The target is a nucleic acid-binding protein from Streptomyces.

Target sequence: MATPYEFPSDLLAGQEELHQVRAELSALLKRLPWSVAPMDGFSDDTGWRKVERPASPGWTEDEQAEVEKLRRREHELAVFVSTHRFWAEVAAPDRVETRTRLKHAPERTEE

Starting binder: QNKRPYTKEDILEMQEMYYEIQDLIEQILINGNYSLIPIVKRLIKKFKEKFGGYYSTYYEYLKEDFELIVQ

The two are predicted to dock like this:
Amino acid sequence: MATPYEFPSDLLAGQEELHQVRAELSALLKRLPWSVAPMDGFSDDTGWRKVERPASPGWTEDEQAEVEKLRRREHELAVFVSTHRFWAEVAAPDRVETRTRLKHAPERTEE
Amino acid sequence: QNKRPYTKEDILEMQEMYYEIQDLIEQILINGNYSLIPIVKRLIKKFKEKFGGYYSTYYEYLKEDFELIVQ
């Protein structure tokens, strides 16, 4: 049986895209060099622990633009979700649970 | 003195703080937890102090979001 609150299709789609954008941003950051600016590598084995890092080419302008594009879309979607008119239709005591349910919907629980 | 080069650790720390502030903003916008507004204001100031030399777009997003919660 349906819950008392069904998500509007645009809200659900926005939350789904928000999850996708966040996953893409995380994957991009994992691929990027450890430093944004170009840096020489170094190896320091004289201290109380060994520290090594390869040279970093830094981030290209295109890579920085892609990170910024994903951050902008993430912000747009977060604002869209949090300011959606749907929330005015949810009784105040139900909003915490309903918000949690929305955030879990993109994890694809059933068809 | 010049700022030290940005690292991915710096960026991830910035994102973590941004997401924490965003969650408080969401609690205000959705749940009506208006008592959180002074805390959000203080955290946005700390965010600018700590990360203002990086990708400043997060600070601009936080300012935009703050305007939403004080309407």

All structures here are computed, and every effect on binding is a prediction model's judgment of the interface rather than a measurement.

The first round changes the binder with Tyr6Thr and Ile30Phe. Tyr6, in a loop, packs against the target's Val36 and shares a backbone hydrogen bond with it. Ile30, in helix 1, nestles among the target's Ser82, Trp87, Arg95 and Arg99. The variant is predicted to bind far less tightly than the parent sequence. It has no reliable placement, so we cannot read new contacts. Phenylalanine may crowd a site that fits isoleucine, but threonine also gives up packing surface.

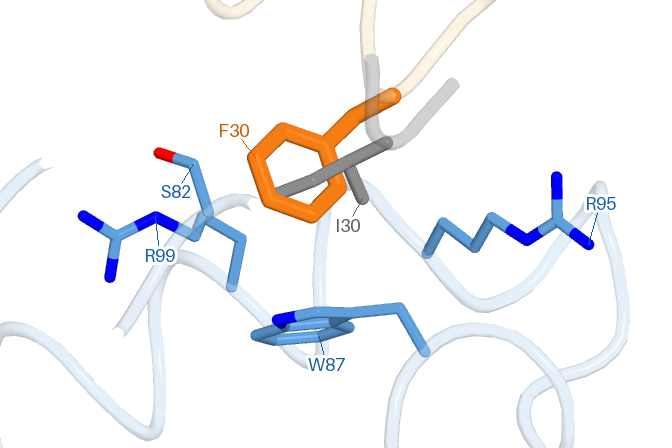
Ile30Phe beside the target's Ser82, Trp87, Arg95 and Arg99, with the old side chain gray, the new one orange and target residues blue. Only one of the repeated predictions is pictured each time, with dashes for its possible hydrogen bonds; the description keeps to bonds found in a majority of the models.

Round two pairs Tyr18Thr with Ile30Tyr. Tyr18 only grazes the target's His75, while Ile30 is again the residue against Trp87 and its neighbors. The model reports badly impaired binding. The docking is again uncertain, and an aromatic ring at position 30 is the common thread, though it has not been tested alone.

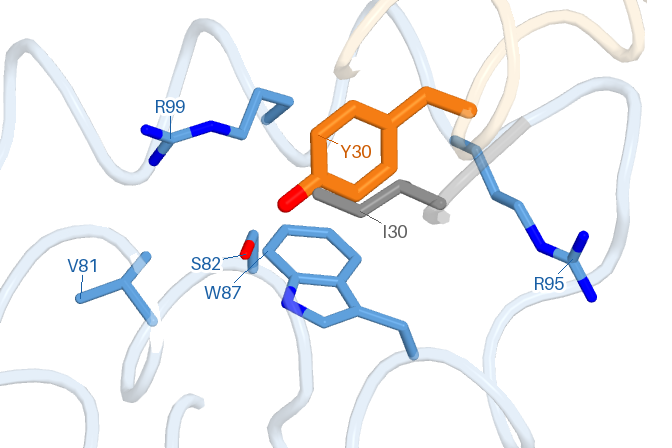
Ile30Tyr with the target's Val81, Ser82, Trp87, Arg95 and Arg99.

Next come Glu26Met and Leu29Tyr. The binder's Glu26 lies against the target's Arg99 and forms a salt bridge with Lys103; the binder's Leu29 brushes the target's Ser82 and Thr83. According to the structural model, binding decreases sharply. No dependable complex emerges. Methionine cannot pair with a positive charge, which is a plausible cost, and the bulkier tyrosine may add another.

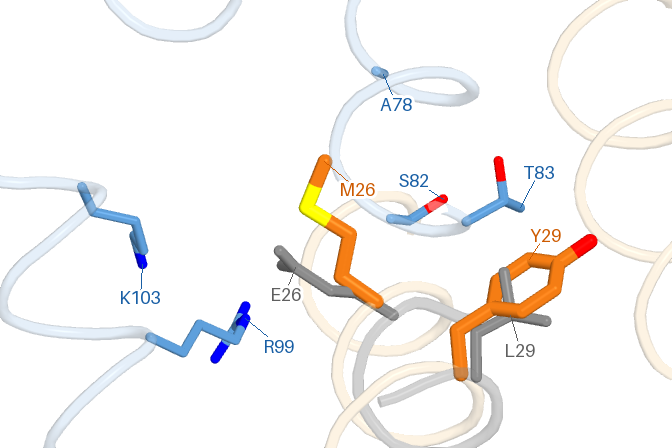
Glu26Met and Leu29Tyr near the target's Ala78, Ser82, Thr83, Arg99 and Lys103.

Round four combines Leu29Tyr with Glu64Gly. The binder's Leu29 makes its light contact with the target's Ser82 and Thr83, and Glu64, in helix 3, just reaches the target's His75. Basically, the pair pushes predicted binding a long way down. With no settled arrangement to inspect, I can only suggest that tyrosine fits poorly or that flexible glycine loosens the helix.

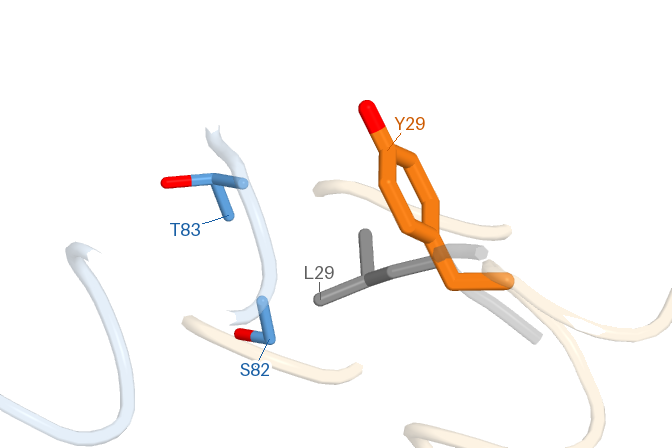
Leu29Tyr next to the target's Ser82 and Thr83.

In round five, Asp23Tyr accompanies Ile30Tyr. Asp23 sits at the fringe of the target's Arg99 and Lys103, near the Trp87 patch that holds Ile30. The computational call is much worse. The binder again lacks a convincing position. Every aromatic replacement of Ile30 has gone this way, although here we also remove an acid from beside basic residues.

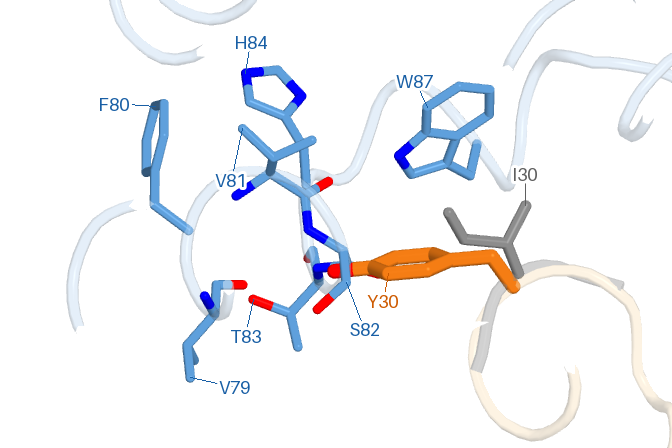
Ile30Tyr laid onto the earlier design's pose, with target residues Val79 through His84 and Trp87.

Round six brings Tyr19Phe and Glu26Tyr. Tyr19 packs on and hydrogen bonds to the target's Glu74, and Glu26 engages the target's Arg99 and Lys103. Seemingly, the variant's modelled affinity is far lower than that of the parent sequence. Its geometry is too uncertain to interpret, but each change removes a polar group that had a partner: a hydroxyl at 19 and a carboxylate at 26.

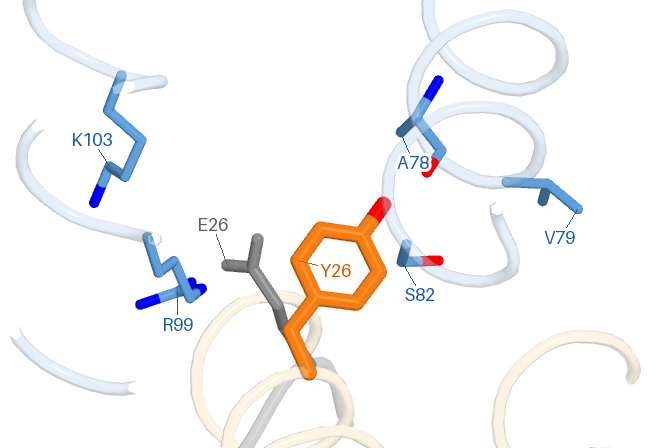
Glu26Tyr with the target's Ala78, Val79, Ser82, Arg99 and Lys103.

Round seven turns to helix 3 with Tyr61Ile and Glu67Lys. Tyr61 rests on the target's Arg72 and His75, whereas Glu67 has no lasting contact. This complex is predicted to be much weaker than the parent's. Ile61 keeps His75 but loses Arg72, and Lys67 stays off the target. A flat ring probably covers this surface better than a short, branched side chain, though the charge reversal could also hurt against so many basic residues.

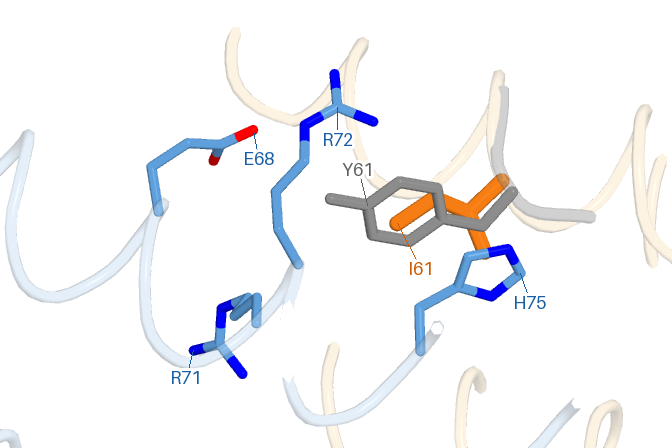
Tyr61Ile beside the target's Glu68, Arg71, Arg72 and His75.

The eighth round tries Leu29Pro and Tyr61Phe, replacing the binder's leucine near the target's Ser82 and Thr83 and the ring on its Arg72 and His75. The model's output is severely impaired binding. It finds no trustworthy docking. Proline is the likelier culprit, since it cannot donate the backbone hydrogen bond a helix needs and sits right beside Ile30.

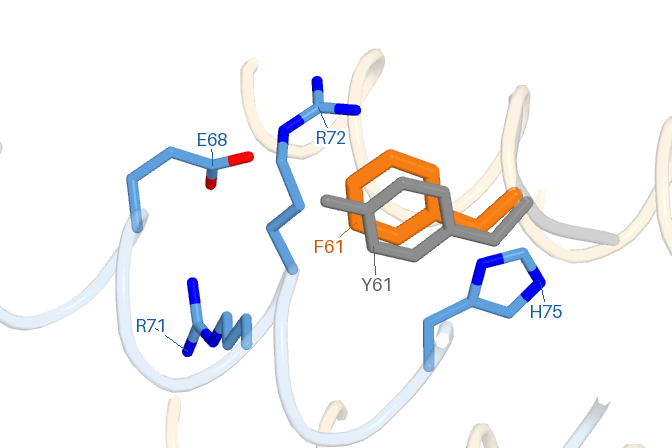
Tyr61Phe laid onto the earlier design's pose, with the target's Glu68, Arg71, Arg72 and His75.

Round nine makes Ile11Val and Glu64Arg. Ile11 packs against the target's Trp59, and Glu64 skims its His75. According to the model, binding is essentially unaffected, so the parent sequence stays. Val11 still meets Trp59, and both it and the binder's Leu12 now touch the target's Leu29. Arg64 makes no persistent contact. Apparently a smaller hydrophobic residue serves at 11, and the glutamate at 64 is dispensable.

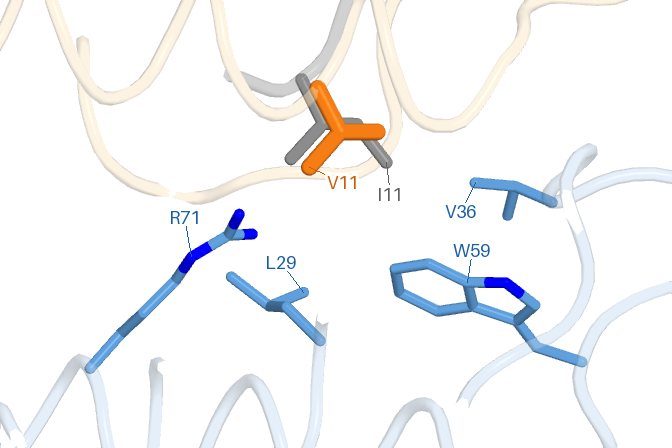
Ile11Val with the target's Leu29, Val36, Trp59 and Arg71.

Round ten joins Tyr61Phe to Phe66Tyr. Tyr61 is the ring on the target's Arg72 and His75; Phe66 does not steadily touch the target. In short, predicted binding moves upward, and this variant becomes the parent sequence. Phe61 keeps its packing and adds the target's Arg71, while Tyr66 remains outside the interface. The binder's Leu29 also settles onto the target's Ser82, and its Leu68 onto Val79. Broader ring packing may explain the gain, though an indirect effect of Tyr66 is possible. The result also strengthens the case against proline in round eight.

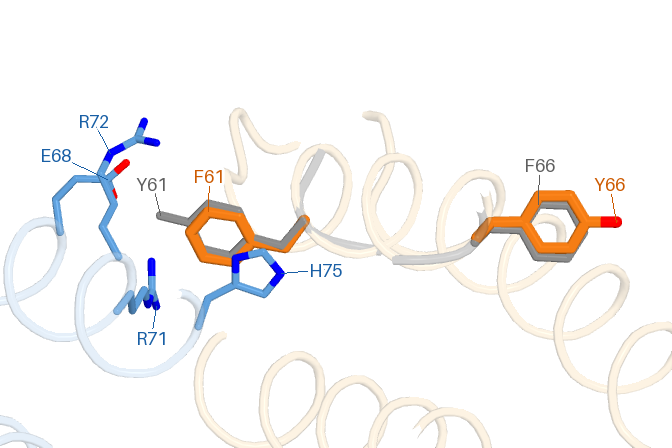
Tyr61Phe and Phe66Tyr, with the target's Glu68, Arg71, Arg72 and His75.

On that background, round eleven introduces Tyr18Asn and Tyr54Phe. Tyr18 has only its glancing contact with the target's His75, and Tyr54, in helix 2, has no stable one. The model's call is far worse. Asn18 grazes the target's Arg71 and Glu74, Phe54 packs on Val36, and the binder's Tyr19 and Gln22 reach the target's Arg22. Meanwhile the binder's Tyr6 lets go of Val36, and its Lys8 loses a hydrogen bond to the backbone of the target's Leu29. I suspect the binder shifts, and the new contacts cannot compensate for the loosened N-terminal grip.

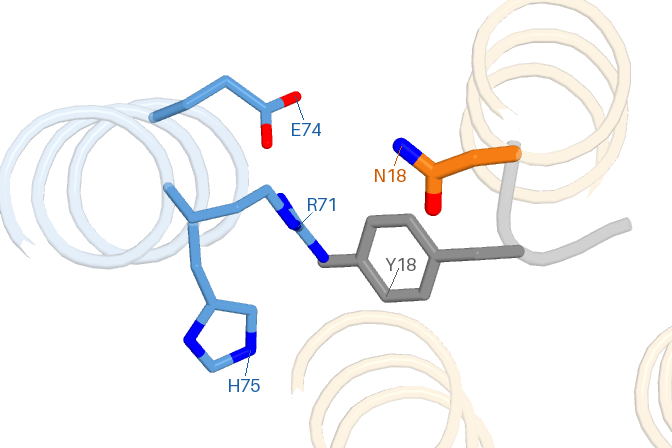
Tyr18Asn near the target's Arg71, Glu74 and His75.

Round twelve tests Tyr55Asn and Thr57Gln. Tyr55 is a loop residue with no regular target contact, while Thr57, in helix 3, packs on and hydrogen bonds to the target's Glu68. Predicted affinity appears higher than the parent's, and both changes are carried forward. Gln57 hydrogen bonds to the backbone of Glu68 and packs against both Glu68 and Arg71; Asn55 stays clear. Glutamine's longer reach is a reasonable explanation, but the loop change may contribute.

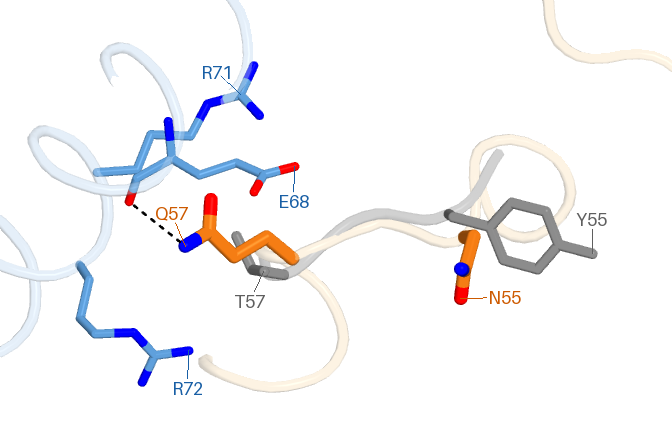
Thr57Gln and Tyr55Asn, with the target's Glu68, Arg71 and Arg72.

Round thirteen brings Met14Glu and Asn31Pro. Met14 lightly touches the target's Arg71, and Asn31 its Arg95 and Val96. The computed complex is about as tight as that of the parent sequence, which is retained. Glu14 forms no salt bridge and still only grazes Arg71. Pro31 packs on Val96, and the binder's Ile11 picks up the target's Leu29. Proline is presumably tolerated because position 31 lies at the end of the helix.

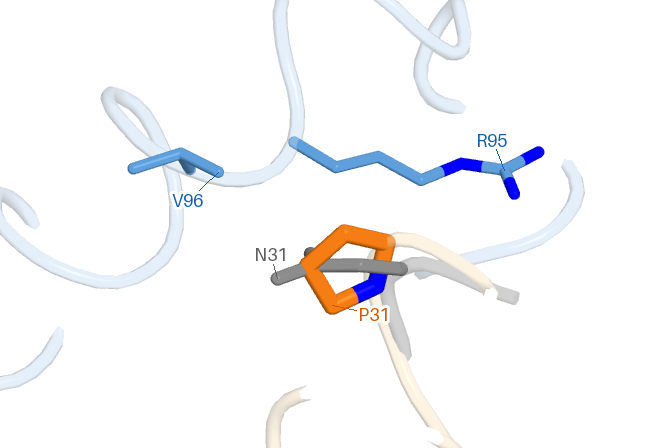
Asn31Pro beside the target's Arg95 and Val96.

Round fourteen combines Glu26Tyr with Tyr58Trp. In the current parent, Glu26 forms salt bridges with the target's Arg99 and Lys103, and Tyr58 packs on its Arg71. The model returns strongly impaired binding. Tyr26 lies against the target's Ala78 and Ser82 instead, while Trp58 keeps Arg71. The binder's Gln57, Asp65 and Leu68 lose their packing on the target's Arg71, His75 and Val79, respectively. The missing salt bridges probably matter, and the larger ring may also displace helix 3.

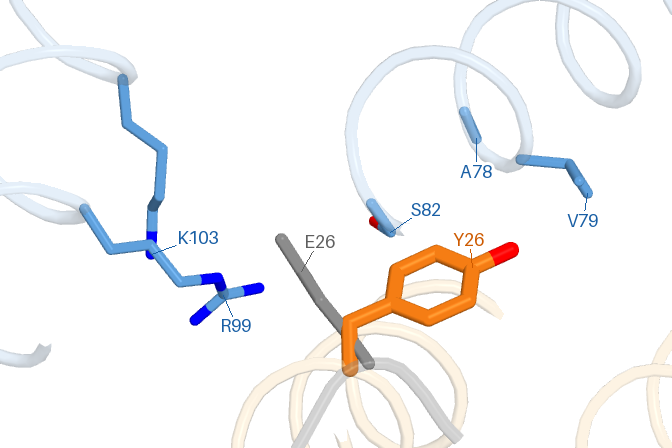
Glu26Tyr among the target's Ala78, Val79, Ser82, Arg99 and Lys103.

In round fifteen the changes are Tyr19His and Glu64Pro. Tyr19 supplies packing and a hydrogen bond to the target's Glu74, and Glu64 is marginally in touch with His75. The structural model says binding decreases steeply. His19 barely reaches the target's Arg22 and Glu74. Pro64 packs on His75, but the binder's Gln57 loses its hydrogen bond and its Arg71 contact, and Asp65 no longer packs on His75. Histidine may be too short, and proline likely distorts helix 3.

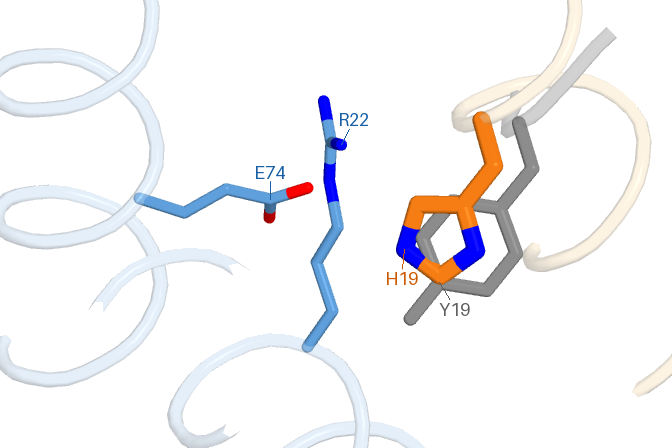
Tyr19His with the target's Arg22 and Glu74, the old binder laid onto the new pose.

Round sixteen removes hydroxyls through Tyr19Phe and Tyr58Phe. Tyr19 hydrogen bonds to the target's Glu74, and Tyr58 lies against its Arg71. Basically, this sends predicted binding downward, plainly but less drastically than in the previous round. Both rings keep their packing, but the hydrogen bond to Glu74 disappears, as does the packing of the binder's Glu26 on Arg99. That points toward the Tyr19 hydroxyl, without excluding a role for the one at 58.

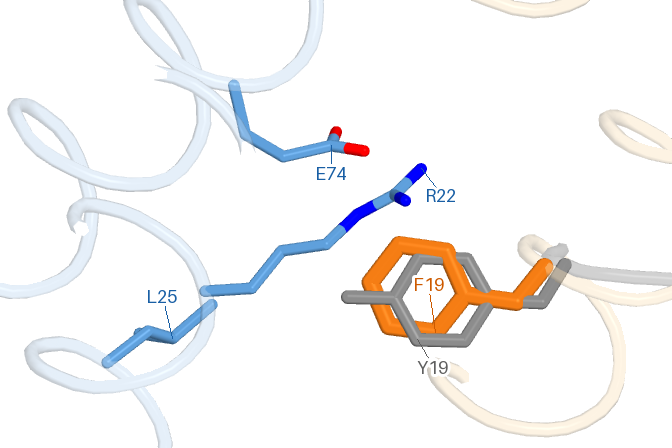
Tyr19Phe with the target's Arg22, Leu25 and Glu74.

Round seventeen pairs Asp23Ser with Glu26Lys. Both acids now form salt bridges with the target's Arg99, and Glu26 also pairs with Lys103. The predicted verdict is much worse. Ser23 loses steady contact, and Lys26, though packing on the target's Ser82, brings its positive charge close to Arg22 and Arg99. Trading attraction for repulsion is the natural reading, and it fits the poor showing of every variant lacking Glu26.

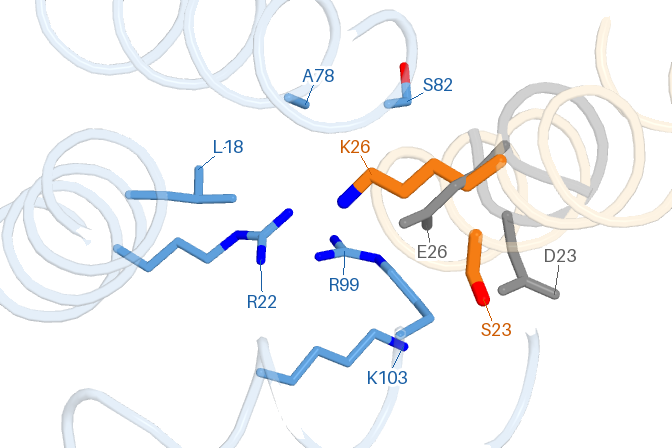
Glu26Lys and Asp23Ser, with the target's Leu18, Arg22, Ala78, Ser82, Arg99 and Lys103.

Round eighteen makes Asp23Ser together with Leu68Asp. Asp23 is paired with the target's Arg99, and the binder's Leu68 packs on the target's Val79. The expected affinity is far below the parent's. Neither new residue holds onto the target, and the binder's Gln57 slips off Arg71. Serine gives up a salt bridge and aspartate is a poor partner for a hydrophobic valine, so either could account for the drop.

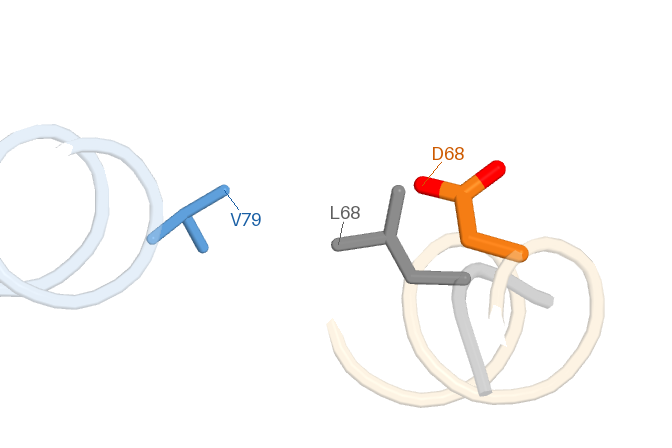
Leu68Asp beside the target's Val79.

The best design is therefore the one from round twelve, carrying Tyr55Asn, Thr57Gln, Tyr61Phe and Phe66Tyr. It is predicted to bind far better than the starting binder, with a confidently modelled interface.

Final binder: QNKRPYTKEDILEMQEMYYEIQDLIEQILINGNYSLIPIVKRLIKKFKEKFGGYNSQYYEFLKEDYELIVQ

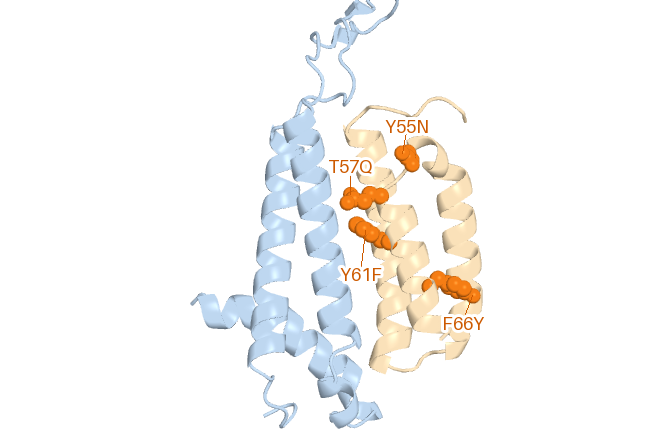
The whole final complex, with the target pale blue, the binder pale orange and the side chains that differ from the start as orange spheres.

The predictions favor a binder that holds several patches of this target, with the caveat that changes always came in pairs. At the N-terminus, binder residues 6 to 8 grip the target's loop around Trp34 and Val36, partly through backbone hydrogen bonds, and isoleucine or valine at 11 covers Trp59. Helix 1 does best with tyrosine at 19 for the target's Glu74, acids at 23 and 26 for its Arg99 and Lys103, leucine at 29 against Ser82, and isoleucine at 30 against Trp87. On helix 3, the model prefers glutamine at 57 for the target's Glu68, tyrosine at 58 for Arg71, phenylalanine at 61 across Arg71, Arg72 and His75, and leucine at 68 on Val79, with the binder's Asp65 hydrogen bonding to His75.

The same predictions argue against aromatic rings at binder positions 29 and 30, neutral or positive residues at 23 and 26, small polar replacements for Tyr18, loss of the Tyr19 hydroxyl, an acid at 68, and proline or glycine within the contacting helices.